# Fitting an antibody Fv to an SRPBCC family protein

The surface that this antibody Fv covers runs from a helical segment, through a loop, onto a set of strands. The target is an SRPBCC family protein from a Chloroflexota bacterium. All structures and binding effects described here are inferred by computation, not observed.

Target sequence: MTKTKFDHITVQNDIHIHASPKSALATLSSPREYPLFLPSQISDFFPSGDGFSCKLSLPLLTETFSLTRTASDNFPVQYTATDQSRLRTLSWELTPESEREIHVRLVITIKKPRGILKTILEPLVLPVHLTQMARDTLWGLKQLLEN

Starting binder: VH: QVQLTESGPGLVAPSQSLSITCTVSGFPLKLYAMHWVRQPPGKGLEWLVVILSNGDKTYNSALKSRLSISKDNSKSQVFLKMNSLQTDDTAMYYCARMDDPDYWGQGTTLTVSS VL: DIELTQSPATLSVTPGDSVSLSCRASQSIKLVLHWYQQKSHESPRLLIKYASKLMSGIPSRFSGSGSGTDFTLSINSVETEDFGMYFCQQAYYEQLTFGGGTKLEIK

Folding the sequences together gives this model.
């Protein structure tokens, strides 16, 4: 029985941060810290257990989502959806460059739309906005960890 | 224009149940978390409950056995129920959208007296 | 649950004075501390989020500082419209809690 593996859109961005791997892990593993660095496209934050919920506001994609942390005491740090939202996973990868220099990669997966019209329109618009959201998220994290 | 309006019974006897409705306008209720907060006369604010946009709920643990919250997105209404009322449940009851910007109703007074 | 202790309970001041209001958390809430103003017979209004972020439309004489367990709301040159109650609120934990409040009143 064959399952389709390509029903998702993957968005990733990277940033260099002047911070320790330990401080990055502590921040990204703690759902309660996310409102300190999440960008304006992600609002209405509420922490819940080992996860959180928010509202995502992008052109052609406005929804609420709920995530929970997958068990991990080290990188990669991963959150997975607990609801039926299109946002499925949020994952963090880290490469230490020195004691105070890290390279952080954010990977987000989102279900493809249903319906013919959205399937045509979204590839023209949504990737730019998803990329900008991921970039803004990484910038917020950089500002939080370097101050 | 965002508006929140609470409506409730005003005066109730002890041991009865409270039902308060928050009617919202100017935003789609299905996309926001909604909170209830109360304030006894001359006292501070006490958070009661949140209902998230997806319908998930978290209750103040001290009051959880007596509280329930629900909503009707199509009517733009949030409902608070509280059972087994006591005189110390006398307070102003607010519904609120506690995001940036925040929006609060004007509140509705509940008096529990025999 | 997180207890927020506000002090003093009451501040009596003359317009033009500068004041500081304290909020202390029973354990660390990082920066996730919000300040609300409530004037007489009005609903609360958000002044500051995340310890120091001033909300749009709030006068710049208001400022916030602190982290961890100790937080301060400062009002530089109090105006007559500033009298009322001030509450801190933590949103770091899912059991949201408010402080007991500080009353700012005219001397």
């Amino acid at each position: 029985m064959t399952k389709t593996k390509f029903d998702h859109i993957t968005v990733q961005n990277d940033i260099h941060i002047h911070a320790s791997p330990k401080s990055a892990l502590a921040t990204l593993s703690s759902p309660r810290e996310y409102p300190l660095f999440l960008p304006s496209q992600i609002s209405d934050f509420f922490p819940s257990g080992d996860g959180f919920s928010c509202k995502l506001s992008l052109p052609l994609l406005t929804e609420t989502f709920s995530l929970t942390r997958t068990a991990s005491d080290n990188f990669p740090v991963q959150y997975t959806a607990t609801d039926q939202s299109r946002l499925r996973t949020l994952s963090w990868e880290l490469t230490p460059e020195s004691e105070r220099e890290i390279h952080v990669r954010l990977v987000i997966t989102i279900k493809k739309p249903r319906g013919i019209l959205k399937t045509i329109l979204e590839p023209l618009v949504l990737p730019v906005h998803l990329t900008q959201m991921a970039r803004d998220t990484l910038w917020g994290l950089k500002q939080l960890l370097e101050n | 224009q965002v508006q929140l309006t609470e409506s409730g019974p005003g005066l109730v006897a002890p041991s009865q149940s409270l039902s308060i409705t928050c009617t919202v306008s100017g935003f789609p209720l299905k996309l926001y978390a909604m909170h209830w907060v109360r304030q006894p006369p001359g006292k501070g604010l006490e958070w009661l409950v949140v209902i998230l946009s997806n319908g998930d709920k978290t209750y103040n643990s001290a009051l959880k056995s007596r509280l329930s919250i629900s909503k009707d997105n199509s009517k733009s209404q949030v409902f608070l129920k509280m059972n087994s009322l006591q005189t110390d449940d006398t307070a102003m009851y607010y519904c609120a959208r506690m995001d940036d910007p925040d929006y609060w109703g004007q509140g509705t007074t509940l008096t529990v007296s025999s | 649950d997180i207890e927020l202790t506000q002090s003093p309970a009451t501040l009596s001041v003359t317009p033009g004075d500068s004041v500081s209001l304290s909020c202390r958390a029973s354990q660390s809430i990082k920066l996730v501390l919000h300040w609300y103003q409530q004037k007489s017979h009005e609903s609360p209004r958000l002044l500051i989020k995340y310890a120091s972020k001033l909300m749009s439309g709030i006068p710049s004489r208001f400022s916030g500082s602190g982290s961890g367990t100790d937080f301060t709301l400062s009002i530089n040159s109090v105006e007559t419209e500033d009298f009322g109650m001030y509450f801190c609120q933590q949103a770091y934990y899912e059991q949201l809690t408010f402080g007991g409040g500080t009353k700012l009143e005219i001397k």

Numbering is sequential along each chain. Binder residues are marked heavy or light, and unmarked residues belong to the target. The light chain meets the helix at Arg32, Glu33, Pro35 and Leu36, while the heavy chain reaches Asp44 in the loop and Lys55, Thr64 and Ser66 on the strands. Both chains touch Phe46. Each design is built from and compared with the parent, the best design so far.

## The helix and the Asp44 loop

Light K30L replaces a lysine that lies against Glu33 and forms a salt bridge with it. This design is predicted to underperform the parent by a wide margin, and no reliable pose emerges. Leucine cannot pair with a carboxylate, so losing the salt bridge is the likely cause.

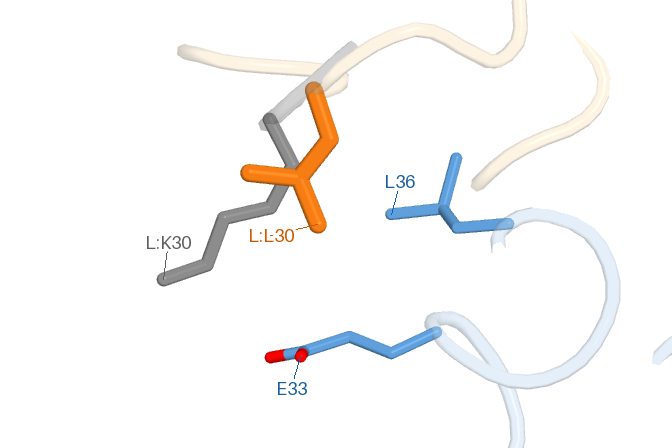
Light K30L near Glu33 and Leu36, with the old side chain in gray, the new one in orange and target residues in blue. Throughout, dashed lines are the polar contacts of just the one model drawn; the discussion ignores those that don't recur across predictions.

Heavy D99H + light Y93E changes an aspartate that bonds to the backbone of Asp44, close to its like charge, and a tyrosine resting on Arg32. The predicted effect on binding is negative. Both new residues only graze the target, and heavy Val50 leaves Phe46, although light Glu94 gains contact with Ser48. Looser packing may be responsible, but neither mutation can be singled out.

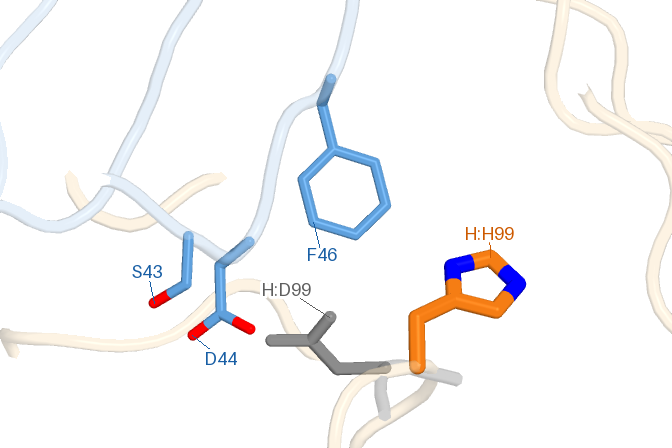
Heavy D99H near Ser43, Asp44 and Phe46.

Heavy K30Y + light L31M alters residues that merely brush Thr64 and Leu36, respectively. Modelled engagement of the target intensifies, and this design becomes the parent. The replacements remain just as peripheral, while neighbouring heavy Leu31 now meets Glu63. The benefit may be indirect and cannot be assigned to either mutation.

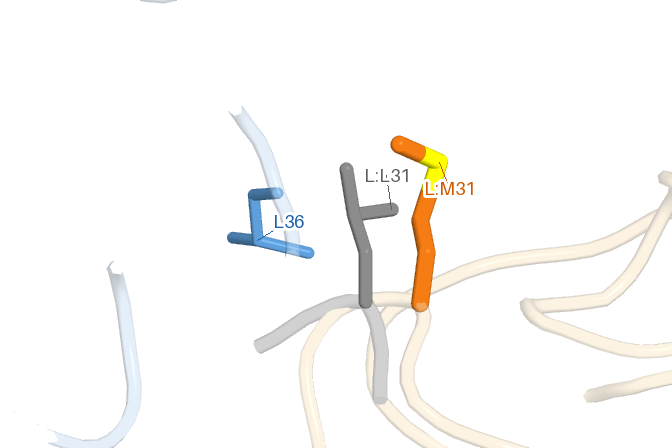
Light L31M beside Leu36.

Heavy D99S removes the carboxylate pressed against Asp44. The binder is predicted to outperform the parent and takes its place. Serine makes only slight contact with Asp44, and light Tyr92 settles against Glu33. Heavy Ala33 loses its backbone hydrogen bond to Asp44, and heavy Tyr32 its packing against Lys55. Relief of repulsion between two acids probably outweighs these losses.

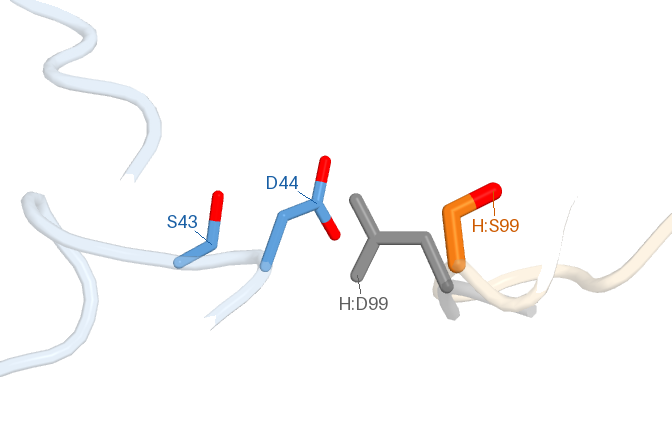
Heavy D99S near Ser43 and Asp44.

## The heavy loops and the strands

Heavy Y32L replaces a tyrosine hydrogen-bonded to Lys55. The computed effect on binding is negative. Leucine finds no lasting contact with the target, so its branched side chain may take up room without contributing anything.

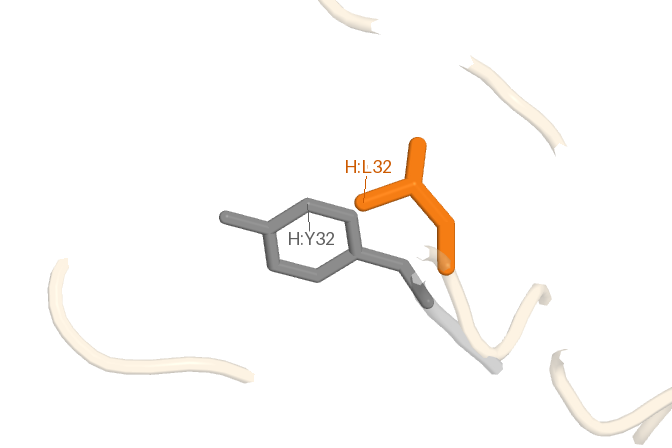
Heavy Y32L, with the old binder laid onto the new pose and no target residue close enough to draw.

Heavy L52V + light Y92V shortens a leucine lying on Phe46 and replaces a tyrosine that touches Arg32 and Glu33, hydrogen-bonding to the latter. Predicted engagement wanes sharply, and the complex has no dependable pose. The valines may be too short to reach their partners, though their separate effects are unknown.

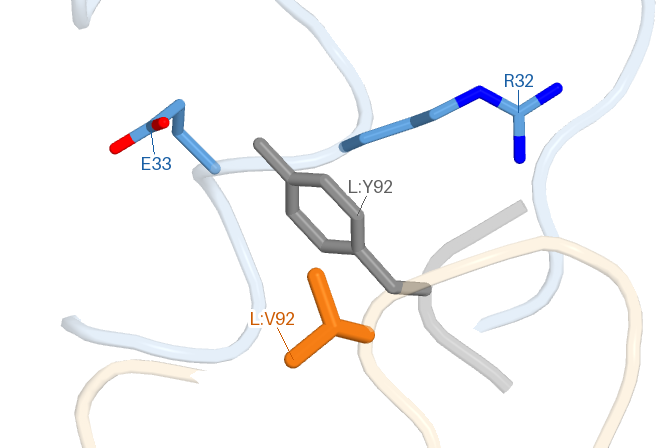
Light Y92V near Arg32 and Glu33.

Heavy D100N neutralizes an aspartate with no stable target contact. The design is expected to perform like the parent, which is retained. Asparagine skims Asp44, while heavy Leu31 gains packing with Thr64 and heavy Tyr32 with Lys55. This charge seems too peripheral to matter much.

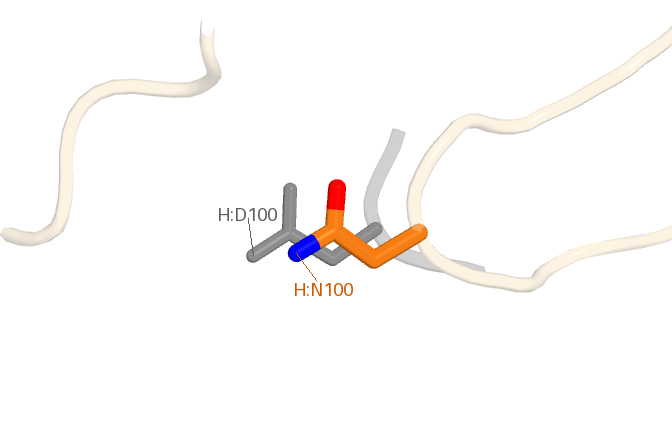
Heavy D100N, with no target residue within drawing range.

Heavy H35R + N54K changes a histidine at the fringe of Phe46 and an asparagine that hydrogen-bonds to Ser66 and touches Asp83. The predicted effect is strongly negative. The arginine holds no target contact, and the lysine lies against Thr64 and Asp83 without bonding to Ser66. Light Tyr92 also loses its packing with Glu33. One or both long, positive side chains may fit poorly.

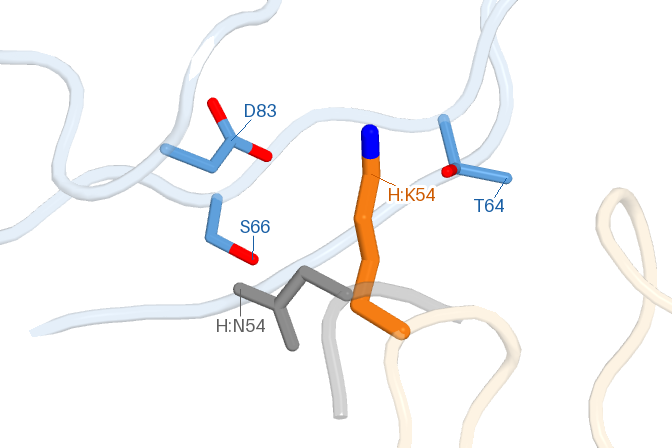
Heavy N54K among Thr64, Ser66 and Asp83.

Heavy Y32G deletes the side chain that bonds to Lys55. Modelled engagement persists about unchanged, and the parent stays. Glycine hardly reaches Thr64, but the hydrogen bonds rearrange: the heavy Leu31 backbone takes over Thr64 from heavy Ser53, and heavy Asn54 switches from Ser66 to Thr82. The Lys55 bond thus appears dispensable, perhaps because glycine permits an adjustment that leucine does not.

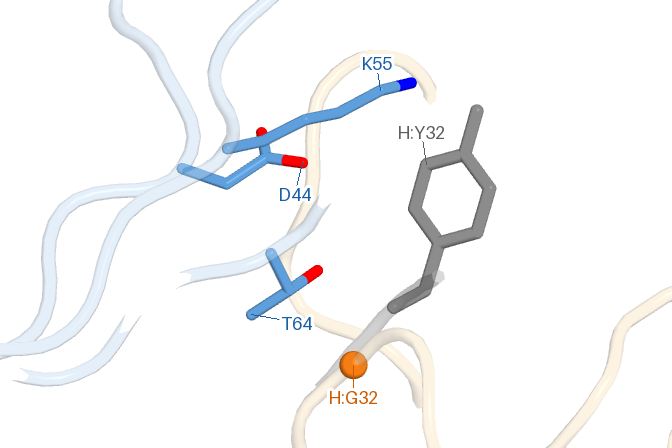
Heavy Y32G with Asp44, Lys55 and Thr64.

## Around Phe46 and Arg32

Light E94D shortens a glutamate that rests on Phe46 and Pro47 and hydrogen-bonds to the Gly49 backbone. The binder is predicted to underperform the parent. Aspartate keeps the packing but loses the bond. Because the charge is the same, the missing methylene of reach is the likely explanation.

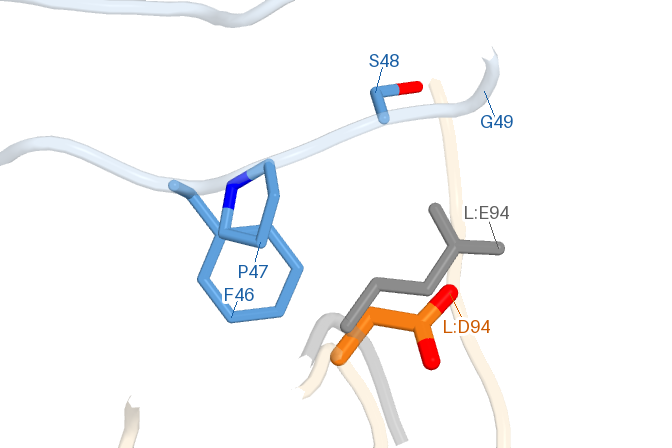
Light E94D beside Phe46, Pro47, Ser48 and Gly49.

Heavy L52R + light L96V replaces two leucines that both contact Phe46. The computed effect on binding is severely negative, with no convincing pose. Adding a charge on one side of the aromatic ring while shortening a side chain on another plausibly disrupts its hydrophobic enclosure.

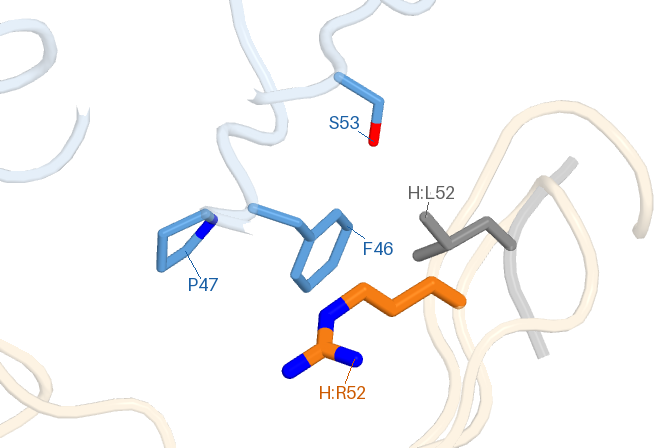
Heavy L52R near Phe46, Pro47 and Ser53 of the target.

Light Y93F removes the hydroxyl from the tyrosine lying against Arg32. Predicted engagement holds about steady, so the mutation is not carried forward. Phenylalanine keeps the Arg32 contact, while heavy Tyr32 gains packing with Lys55 and light Tyr92 loses it with Glu33. The ring, which can stack against a guanidinium group, appears to be the useful part.

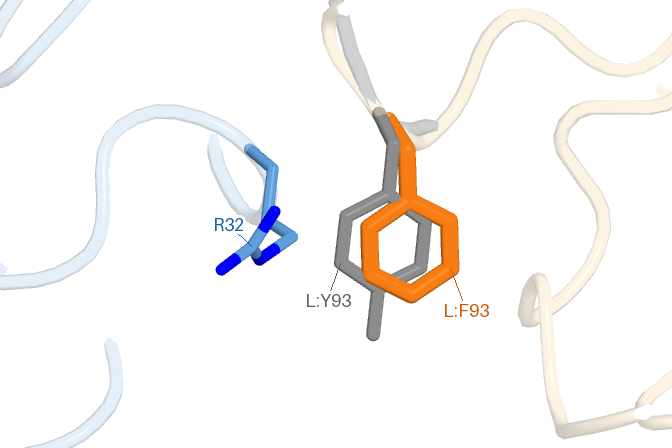
Light Y93F beside Arg32.

Light Y92S + Y93R replaces both tyrosines on Arg32, the first of which also bonds to Glu33. This design is expected to fall far short of the parent. The serine only brushes Arg32 and Pro47, and the new arginine brings a like charge against Arg32. Light Lys30 gains packing with Glu33, but lost aromatic contact and added repulsion probably dominate.

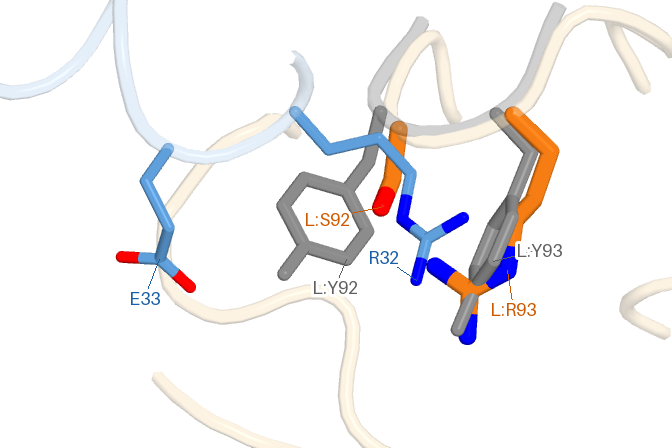
Light Y92S + Y93R near Arg32 and Glu33.

## The edges of the interface

Heavy S53Y + S99A changes one serine that nestles against Thr64 with a hydrogen bond and another that grazes Asp44. The predicted effect is strongly negative. The tyrosine touches Thr64, Phe65 and Asp83 and hydrogen-bonds to Ser66 and Asp83, though no longer to Thr64. The alanine stays marginal. These contacts do not explain the decline, and a richer set of contacts need not mean a better design.

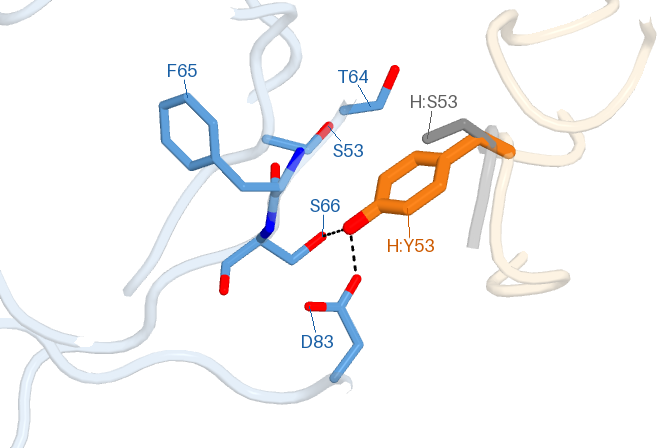
Heavy S53Y among the target's Ser53, Thr64, Phe65, Ser66 and Asp83.

Heavy Y30D + D100F alters a tyrosine that skims Thr64 and an aspartate with no lasting contact. Modelled engagement drops steeply, leaving no trustworthy pose. Such sparse original contacts offer no explanation, although a change in loop shape is possible.

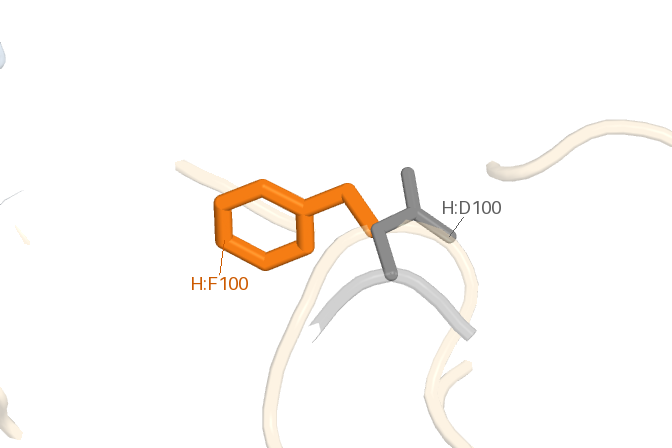
Heavy D100F, with no target residue near enough to show.

Heavy T58F + light V32I enlarges a threonine on Phe46 and a valine that just reaches Leu36. The binder is predicted to outperform the parent and replaces it. The phenylalanine spans Phe46 and Ser48, the isoleucine sits against Leu36, and heavy Tyr32 regains packing with Lys55, although light Tyr92 releases Glu33. Fuller hydrophobic contact is the likely benefit, but neither mutation is tested alone.

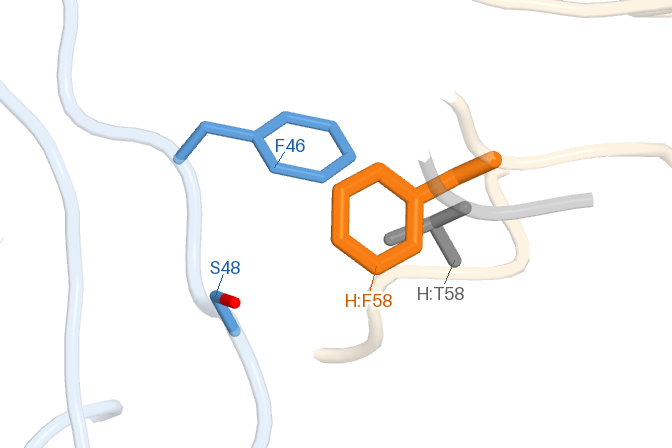
Heavy T58F beside Phe46 and Ser48.

## What the target asks of a binder

The best design combines heavy K30Y + T58F + D99S with light L31M + V32I. It is predicted to bind far better than the starting design, and its interface is modelled with confidence.

Final binder: VH: QVQLTESGPGLVAPSQSLSITCTVSGFPLYLYAMHWVRQPPGKGLEWLVVILSNGDKFYNSALKSRLSISKDNSKSQVFLKMNSLQTDDTAMYYCARMSDPDYWGQGTTLTVSS VL: DIELTQSPATLSVTPGDSVSLSCRASQSIKMILHWYQQKSHESPRLLIKYASKLMSGIPSRFSGSGSGTDFTLSINSVETEDFGMYFCQQAYYEQLTFGGGTKLEIK

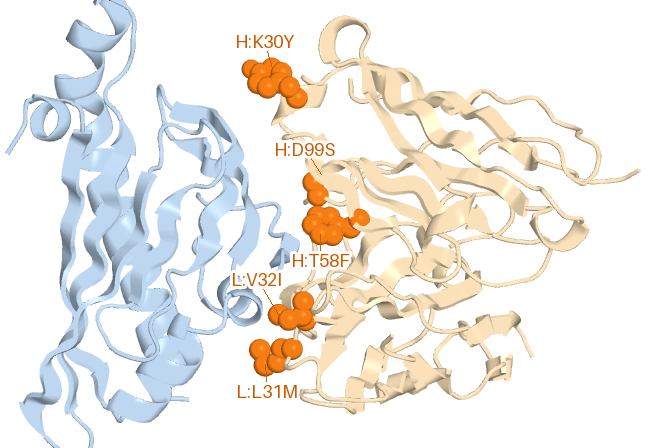
The final complex, with the target in pale blue, the binder in pale orange and side chains that differ from the start as orange spheres.

The predictions favor a hydrophobic enclosure for Phe46, supplied by heavy Val50, Leu52 and Phe58 and light Leu96. Beside it, light position 94 does better with the longer glutamate than with aspartate. At the helix, they favor light Lys30 opposite Glu33, aromatic rings at light positions 92 and 93 against Arg32, and nonpolar packing from light Tyr50 on Pro35 and light Ile32 on Leu36.

Near Asp44, heavy position 99 is better served by a small, neutral serine than by an acid. Compact polar residues, heavy Ser53 and Asn54, suit Thr64 and Ser66, though the evidence against larger ones comes only from paired mutations. Heavy position 32 tolerates tyrosine or glycine better than leucine.

The changes to avoid, on these predictions, are removing the positive partner of Glu33, placing like charges against Asp44 or Arg32, stripping the rings from Arg32, and shortening or charging the leucines around Phe46.